The target is a bacterial Imm33-like domain-containing protein.

Target sequence: MNIKESQLKICAKYQSEFEQLKPNEMVAIALDTLGQMPIVGQRIVLEKDEKVSWFIYCGEYSDANDFYKPIHWYHLIEILPEVLPYLGLEQGFRFIIDNEGYEDVWKDEN

Starting antibody Fv, with VH and VL each numbered sequentially: VH: QVQLVQSGAEVKKPGASVKVSCKAFGYNVLLYSIHWVRQAPGQGLEWVGWINMVYGITNYAQKFQGRVTMTRDTSISTAYMELSRLRSDDTAVYYCARFDFVKGALDIWGQGTMVTVSS VL: DIQMTQSPSSVSASVGDRVTIACRASESISDWLNWYQQRPGKAPQLLIYAASTLQSGVPSRFSGSGSGTDFTLTINSLQPEDFATYYCQQDYYGPITFGGGTKLEIK

This is the structural model for those sequences.
């Protein structure tokens, strides 16, 4: 199943509009947390001058200033392909997944 | 010091296989991928593929699909590239290089491994 | 795949000269373009990433510019160690691709 097909399937399952990432889009990822579980993602609702909507970390969250690093979204194919099916979820969605089949996907009411 | 050290030069006959190693020093290999790039004598750079060090996931250039296999052993911080069914036009220097995702670039290169394919 | 075209394929210059090397992408790649230097007999080395950001340790006589499809590498006041082959490479989408290279030779 290709990336877009898997994203459309997830969007349908969780009643999300499909919001496709542009080729040049970046994501914020906590690179130093790679290899830990669970994997947590959030697509924030962008404010007027914000450009990065997806924030992804593994294991424990930290509010350190250098916790997130911006990378090109398609490099997730290389380093964290498990998140790719979820990246078509519209702004306001969150997910938590692990390597044992756990999947929790929801939209924030804020 | 951050570096990549490759195995030594190889001389092979057509139809054989070659396996090149690339050992990483001075950084956490799980935070980067390894790309393989080759260069035939007097020619430019040609991308062969990459391997993710955490999961062993690979992506190969279409030209090499079915003939190249990339593997890794994270316990010794080493990536491998094996090219099978060698032909004379596979004669090249094969480089491994670290891909830094924040830069979006190959920021550290191995010294290269010359592979010569001749009858 | 995004094709990268470099020009010229070679250039002759003297120590102290200013040299400009061009790289063109087959489609817009924003500023996601890298430059590498390869001295004779050596592995390539990262010179510039994100079109204009110098890699650590690269002398300030090197600069990069451009966005979209047209990019340039400029070397001010050439030094003997700058005689090398230069490659551009895109990191925008799909498999990474290199330009054909520009060989900078001593005149």
């Amino acid at each position: 199943m290709n990336i877009k097909e898997s994203q459309l399937k997830i969007c349908a399952k969780y009643q999300s509009e499909f919001e496709q990432l542009k080729p040049n889009e970046m994501v914020a990822i906590a690179l130093d947390t790679l290899g830990q579980m669970p994997i947590v993602g959030q697509r924030i609702v962008l404010e007027k001058d914000e450009k990065v909507s997806w924030f992804i970390y593994c294991g424990e969250y930290s509010d350190a200033n250098d916790f997130y690093k911006p990378i090109h979204w398609y490099h997730l194919i290389e380093i964290l392909p498990e998140v790719l099916p979820y990246l078509g979820l519209e702004q306001g969605f969150r997910f938590i997944i692990d390597n044992e089949g756990y999947e929790d996907v929801w939209k924030d009411e804020n | 010091q951050v570096q990549l050290v490759q195995s030594g030069a190889e001389v092979k006959k057509p139809g054989a296989s070659v396996k090149v190693s690339c050992k990483a020093f001075g950084y956490n290999v799980l935070l980067y991928s390894i790309h393989w790039v080759r260069q035939a004598p007097g020619q430019g750079l040609e991308w062969v593929g990459w391997i993710n060090m955490v999961y062993g996931i690979t992506n190969y250039a279409q030209k090499f699909q079915g003939r190249v296999t990339m593997t890794r052993d994270t316990s010794i911080s080493t990536a491998y590239m094996e090219l099978s069914r060698l032909r004379s036009d596979d004669t090249a220097v094969y480089y491994c290089a670290r891909f830094d995702f924040v830069k979006g670039a190959l920021d550290i290169w191995g010294q290269g491994t010359m592979v010569t394919v001749s009858s | 795949d995004i094709q990268m075209t470099q020009s010229p394929s070679s250039v002759s210059a003297s120590v102290g000269d200013r040299v400009t090397i061009a790289c063109r992408a087959s489609e817009s790649i924003s500023d996601w373009l890298n430059w590498y230097q390869q001295r004779p007999g050596k592995a390539p080395q990262l010179l510039i990433y994100a079109a204009s950001t110098l890699q650590s340790g690269v002398p300030s006589r090197f600069s990069g510019s451009g966005s979209g499809t047209d990019f340039t590498l400029t070397i001010n006041s050439l030094q003997p160690e700058d005689f090398a082959t230069y490659y551009c490479q895109q990191d925008y989408y799909g498999p990474i691709t290199f330009g054909g290279g520009t060989k900078l030779e001593i005149k």

All structures and binding effects described here are inferred by computation rather than observed in experiments.

## Design 1

What happens when VH F101Y in CDR-H3 is paired with VL W32V in CDR-L1?

Prediction: The design scores far below the start, which remains the reference. Originally, VH F101 rests against target I71, H75, E78 and I79, while VL W32 contacts target N24 and M26 and hydrogen-bonds to H72. The variant cannot be placed reliably, and neither substitution can be blamed alone.

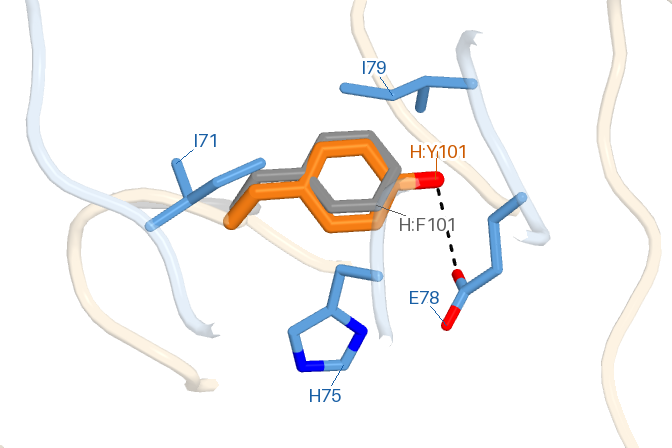
VH F101Y near target I71, H75, E78 and I79, with the old side chain gray, the new one orange and target residues blue. Throughout, dashed lines are the polar contacts of just the one model drawn; a bond that most other predictions lack is treated as absent in the text.

## Design 2

How do VL S30D in CDR-L1 and VL Y93G in CDR-L3 fare together?

Prediction: The pair outperforms the start in silico and becomes the reference. VL S30 has no steady partner, whereas aspartate grazes target N24. VL Y93 lies against target P23 and Y74, and glycine keeps only a faint contact with Y74. These contacts do not explain the gain.

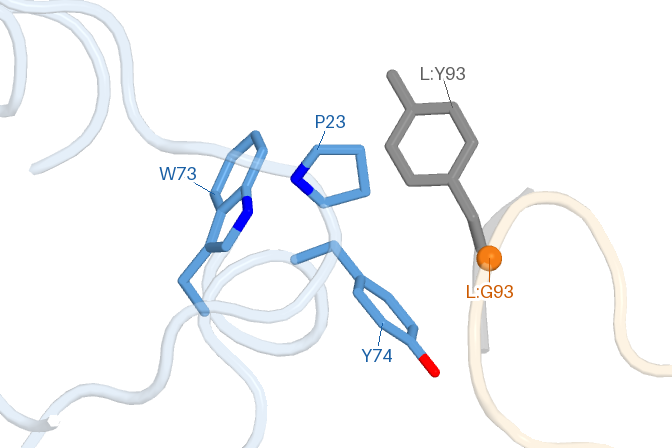
VL Y93G beside target P23, W73 and Y74.

## Design 3

What follows from VH Y55L in CDR-H2 plus VL D91L in CDR-L3?

Prediction: Predicted binding is much weaker. In the reference, VH Y55 contacts target L80 and P81 and hydrogen-bonds to E82, while VL D91 hydrogen-bonds to target Y74 and H75. Leucine side chains cannot form such bonds, a possible cause, though the variant yields no dependable structure.

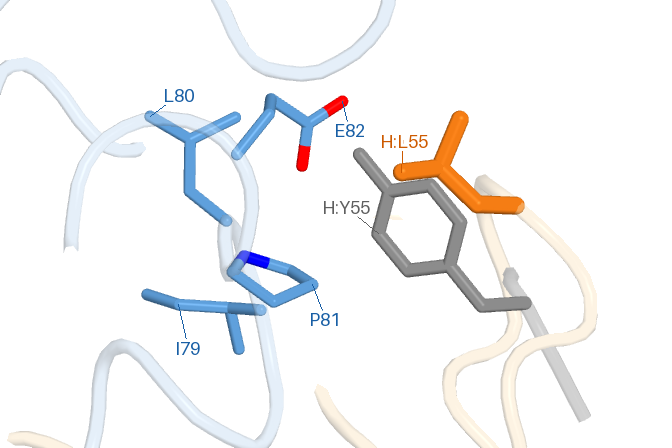
VH Y55L beside target I79, L80, P81 and E82.

## Design 4

What does VH F101G do on its own?

Prediction: It is strongly disfavored by the calculation. Glycine removes the ring that meets target H75, E78 and I79, and no credible binding arrangement emerges. The ring probably anchors CDR-H3, and glycine may also loosen the loop.

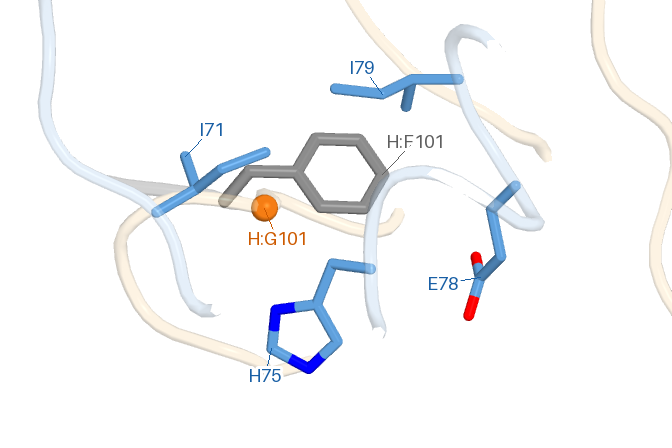
VH F101G with target I71, H75, E78 and I79.

## Design 5

How does VL W32V fare alone?

Prediction: It scores above the reference and is carried forward. Tryptophan contacts target N24, H72 and Y74, but valine reaches only H72, and a hydrogen bond from the VL Y92 backbone to target Y74 also disappears. Lost contacts do not explain a gain, although a compact side chain may fit more easily. This result points to VH F101Y as the likely liability in design 1.

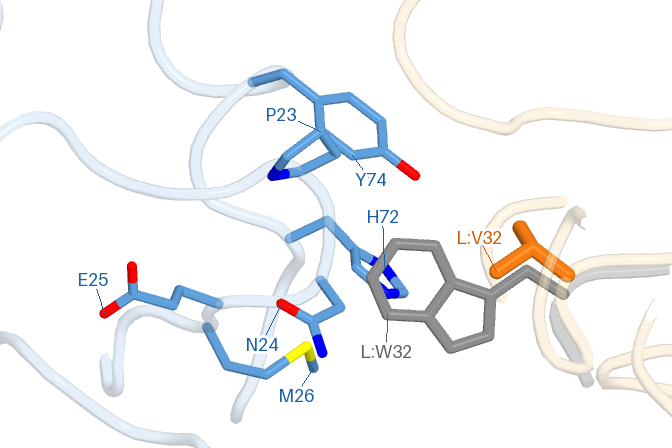
VL W32V among target residues including N24, H72 and Y74.

## Design 6

What is the effect of VH V102W in CDR-H3?

Prediction: The variant is expected to be a weaker binder. Valine sits against target K69, and tryptophan keeps that contact while adding P70. Fitting a bulky ring against this strand may cost more than the added contact returns.

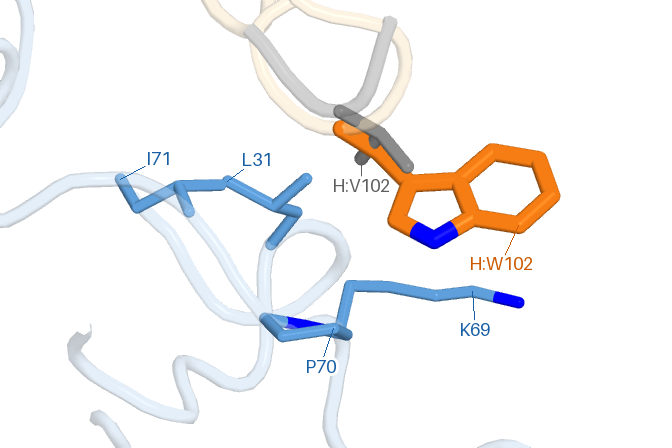
VH V102W near target L31, K69, P70 and I71.

## Design 7

Where does VH F101Y combined with VL D91N rank?

Prediction: It scores far below the reference. VH F101 normally nestles by target I71 and I79, and VL D91 hydrogen-bonds to target H75; the new contacts are too uncertain to describe. As in design 1, a hydroxyl may suit this partly hydrophobic site poorly, but losing the aspartate's charge could also matter.

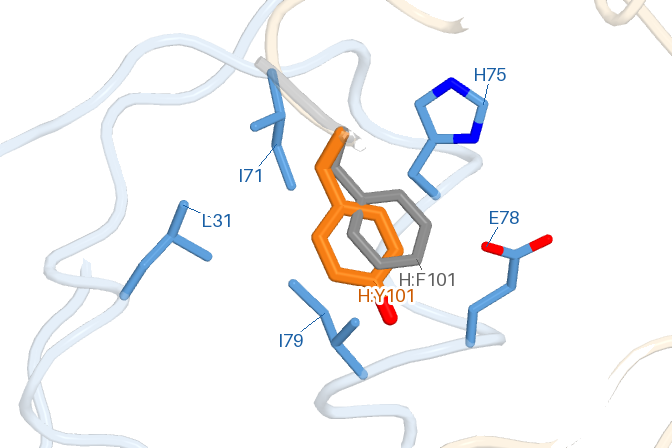
VH F101Y amid target L31, I71, H75, E78 and I79.

## Design 8

How does the calculation treat VH N52R in CDR-H2?

Prediction: The substitution is heavily disfavored. Asparagine lies against target E78 and hydrogen-bonds to its backbone, whereas arginine gives no trustworthy complex. Its long side chain probably lacks room so near the target backbone.

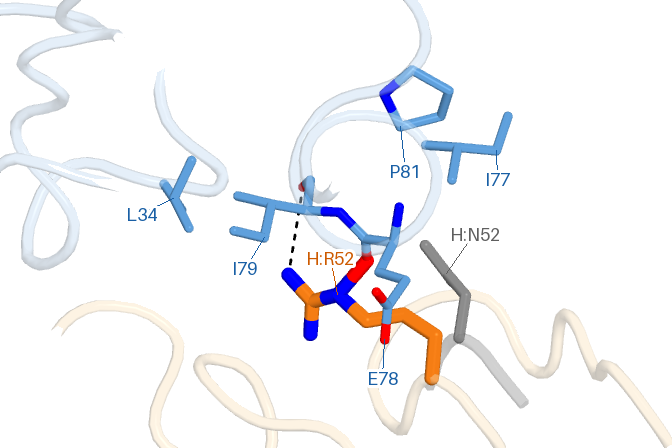
VH N52R near target L34, I77, E78, I79 and P81.

## Design 9

What does VH N52S do at the same position?

Prediction: Predicted binding is much stronger, and this design becomes the reference. Serine preserves the contact with target E78 and the bond to its backbone. Nearby, VH Y55 gains contact with target I79, while VH S33 loses its packing against target E78. A shorter polar side chain may let the loop settle more comfortably while making the same bond.

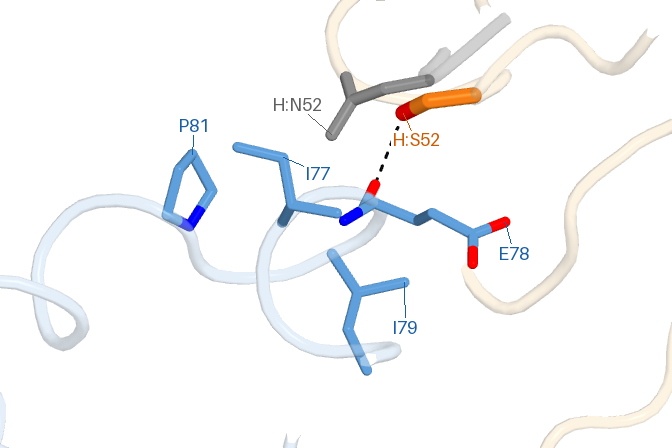
VH N52S near target I77, E78, I79 and P81.

## Design 10

How does VH V102Y compare with the reference?

Prediction: It underperforms in silico. Tyrosine trades valine's contact with target K69 for one with P70. Together with design 6, this suggests that large aromatic residues fit here less well than valine.

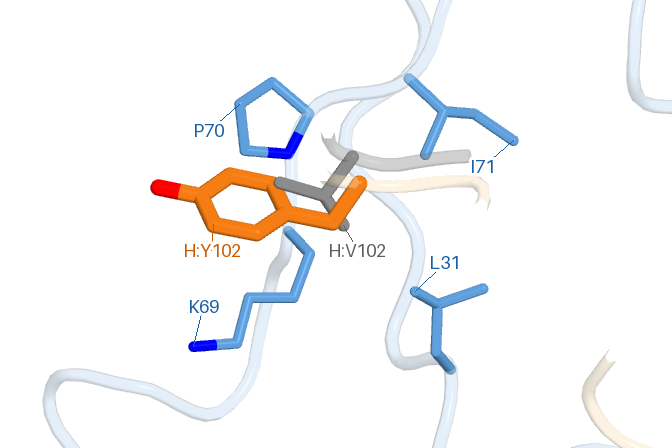
VH V102Y beside target L31, K69, P70 and I71.

## Design 11

What results from VL D91Y?

Prediction: The design scores below the reference. The backbone at this position still bonds to target Y74, but the hydrogen bond to target H75 gives way to packing, and tyrosine bonds to target E78 instead. A small acidic group appears to be the better partner for the histidine.

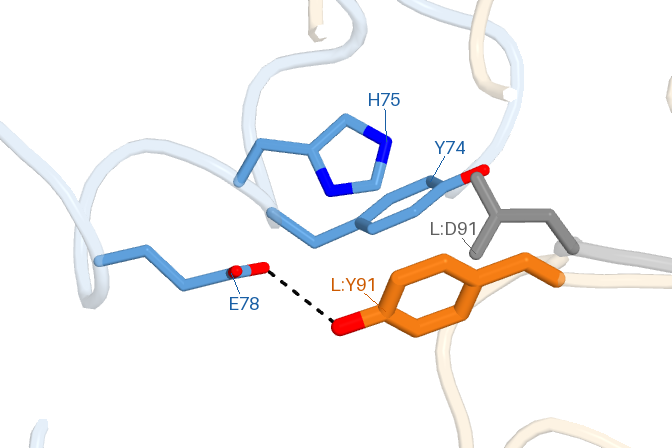
VL D91Y with target Y74, H75 and E78.

## Design 12

What happens with VH Y55W and VL D30E together?

Prediction: Predicted binding is weaker. VH W55 still covers target I79, P81 and E82, but exchanges tyrosine's hydrogen bond to E82 for one to the I79 backbone. VL E30 retains aspartate's salt bridge to target K51 and adds a bond to N24. Losing the target E82 bond may matter, though the substitutions cannot be separated.

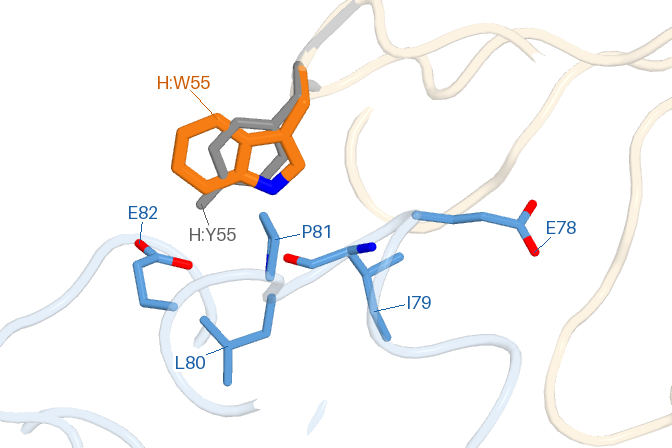
VH Y55W along target E78 through E82.

## Design 13

How does VH F99Y in CDR-H3 fare?

Prediction: It is disfavored by the calculation. Both rings lean on target H75, and tyrosine adds a hydrogen bond to it. That bond may not repay the cost of taking the hydroxyl out of water.

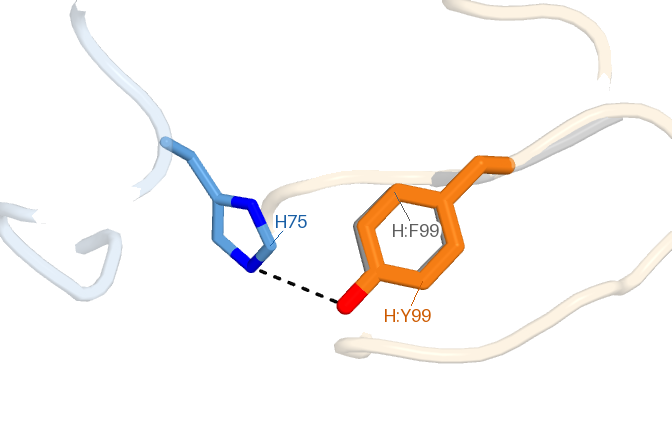
VH F99Y next to target H75.

## Design 14

What comes of pairing VH F101W with VL V32Y?

Prediction: The design is expected to be a far weaker binder. VH W101 keeps phenylalanine's partners, reaches target L31 and hydrogen-bonds to target E78. VL Y32 adds target N24 to valine's contact with H72. Crowding at either position could outweigh these additions.

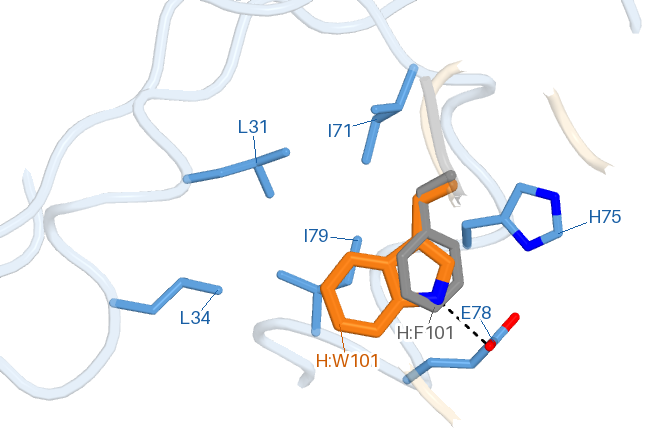
VH F101W among target L31, L34, I71, H75, E78 and I79.

## Design 15

Where do VH V54S in CDR-H2 and VL T53N in CDR-L2 place the design?

Prediction: It scores above the reference and replaces it. VH V54 presses on target I79, whereas serine only brushes E78 and I79. Meanwhile, VH Y55 gains target L80 and VH I57 gains target I77. VL position 53 has no persistent contact before or after. CDR-H2 may sit better, but neither substitution is tested alone.

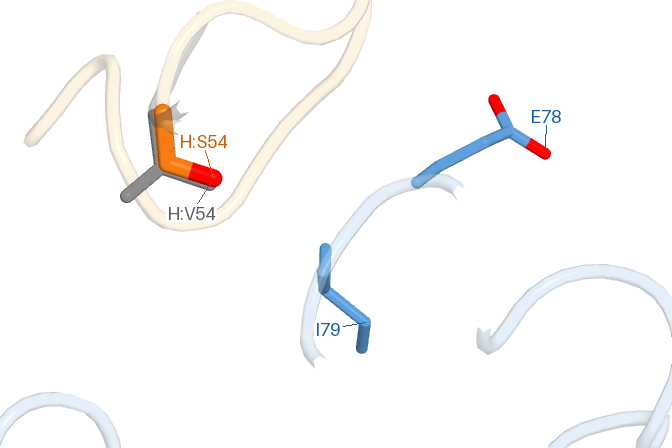
VH V54S beside target E78 and I79.

## Design 16

What is the effect of VH Y55K?

Prediction: It scores about level with the reference, which stays unchanged. Lysine keeps contact with target I79 and P81, loses L80, and replaces the hydrogen bond to E82 with a salt bridge. The charge pairing plausibly offsets the loss of the ring.

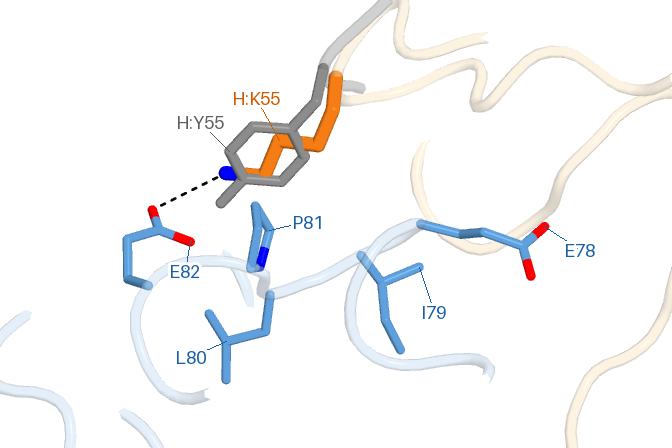
VH Y55K along target E78 through E82.

## Design 17

How do VH F99S and VL G93E perform together?

Prediction: They underperform by a wide margin in silico. VH S99 loses the ring's contact with target H75, while VL E93, like glycine, only skims target Y74. VL D30 gains a bond to target N24, but VL Y92 loses its bond to that residue's backbone, and VH I57 leaves target I77. The missing ring is a plausible cause, though not an isolated one.

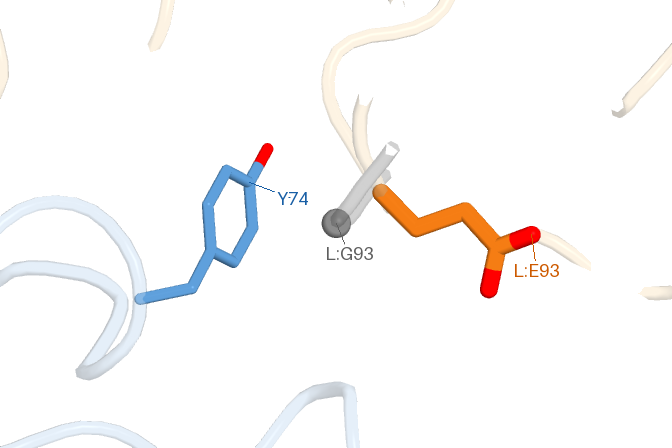
VL G93E next to target Y74.

## What the predictions favor

Design 15 is the overall best and scores far above the start, with a confidently modelled interface. It carries VH N52S and V54S, plus VL S30D, W32V, T53N and Y93G.

Final sequence: VH: QVQLVQSGAEVKKPGASVKVSCKAFGYNVLLYSIHWVRQAPGQGLEWVGWISMSYGITNYAQKFQGRVTMTRDTSISTAYMELSRLRSDDTAVYYCARFDFVKGALDIWGQGTMVTVSS VL: DIQMTQSPSSVSASVGDRVTIACRASESIDDVLNWYQQRPGKAPQLLIYAASNLQSGVPSRFSGSGSGTDFTLTINSLQPEDFATYYCQQDYGGPITFGGGTKLEIK

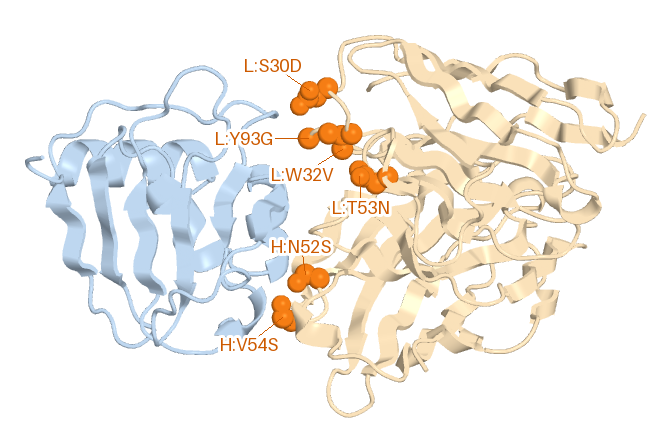
The final complex, with the target pale blue, the binder pale orange and side chains that differ from the start as orange spheres.

The predictions favor phenylalanines at VH 99 and 101, the first against target H75 and the second across target I71, H75, E78 and I79. Short polar residues surround them: VH S33 and S52 bond to target E78, and VL D91 to target H75. VH W50 and I57 cover target I77. VH 55 suits tyrosine or lysine, both able to lie along target P81 and engage E82. On the light-chain side, VL D30 pairs with target K51, and VL Y92 meets target P23 and N24.

Valine is preferred to large aromatics at VH 102 and VL 32. The calculations argue against arginine at VH 52, tyrosine at VL 91, and removing or enlarging either central phenylalanine, although some of that evidence comes from paired substitutions. On this surface, extra contacts gained through extra bulk repeatedly accompany weaker predicted binding.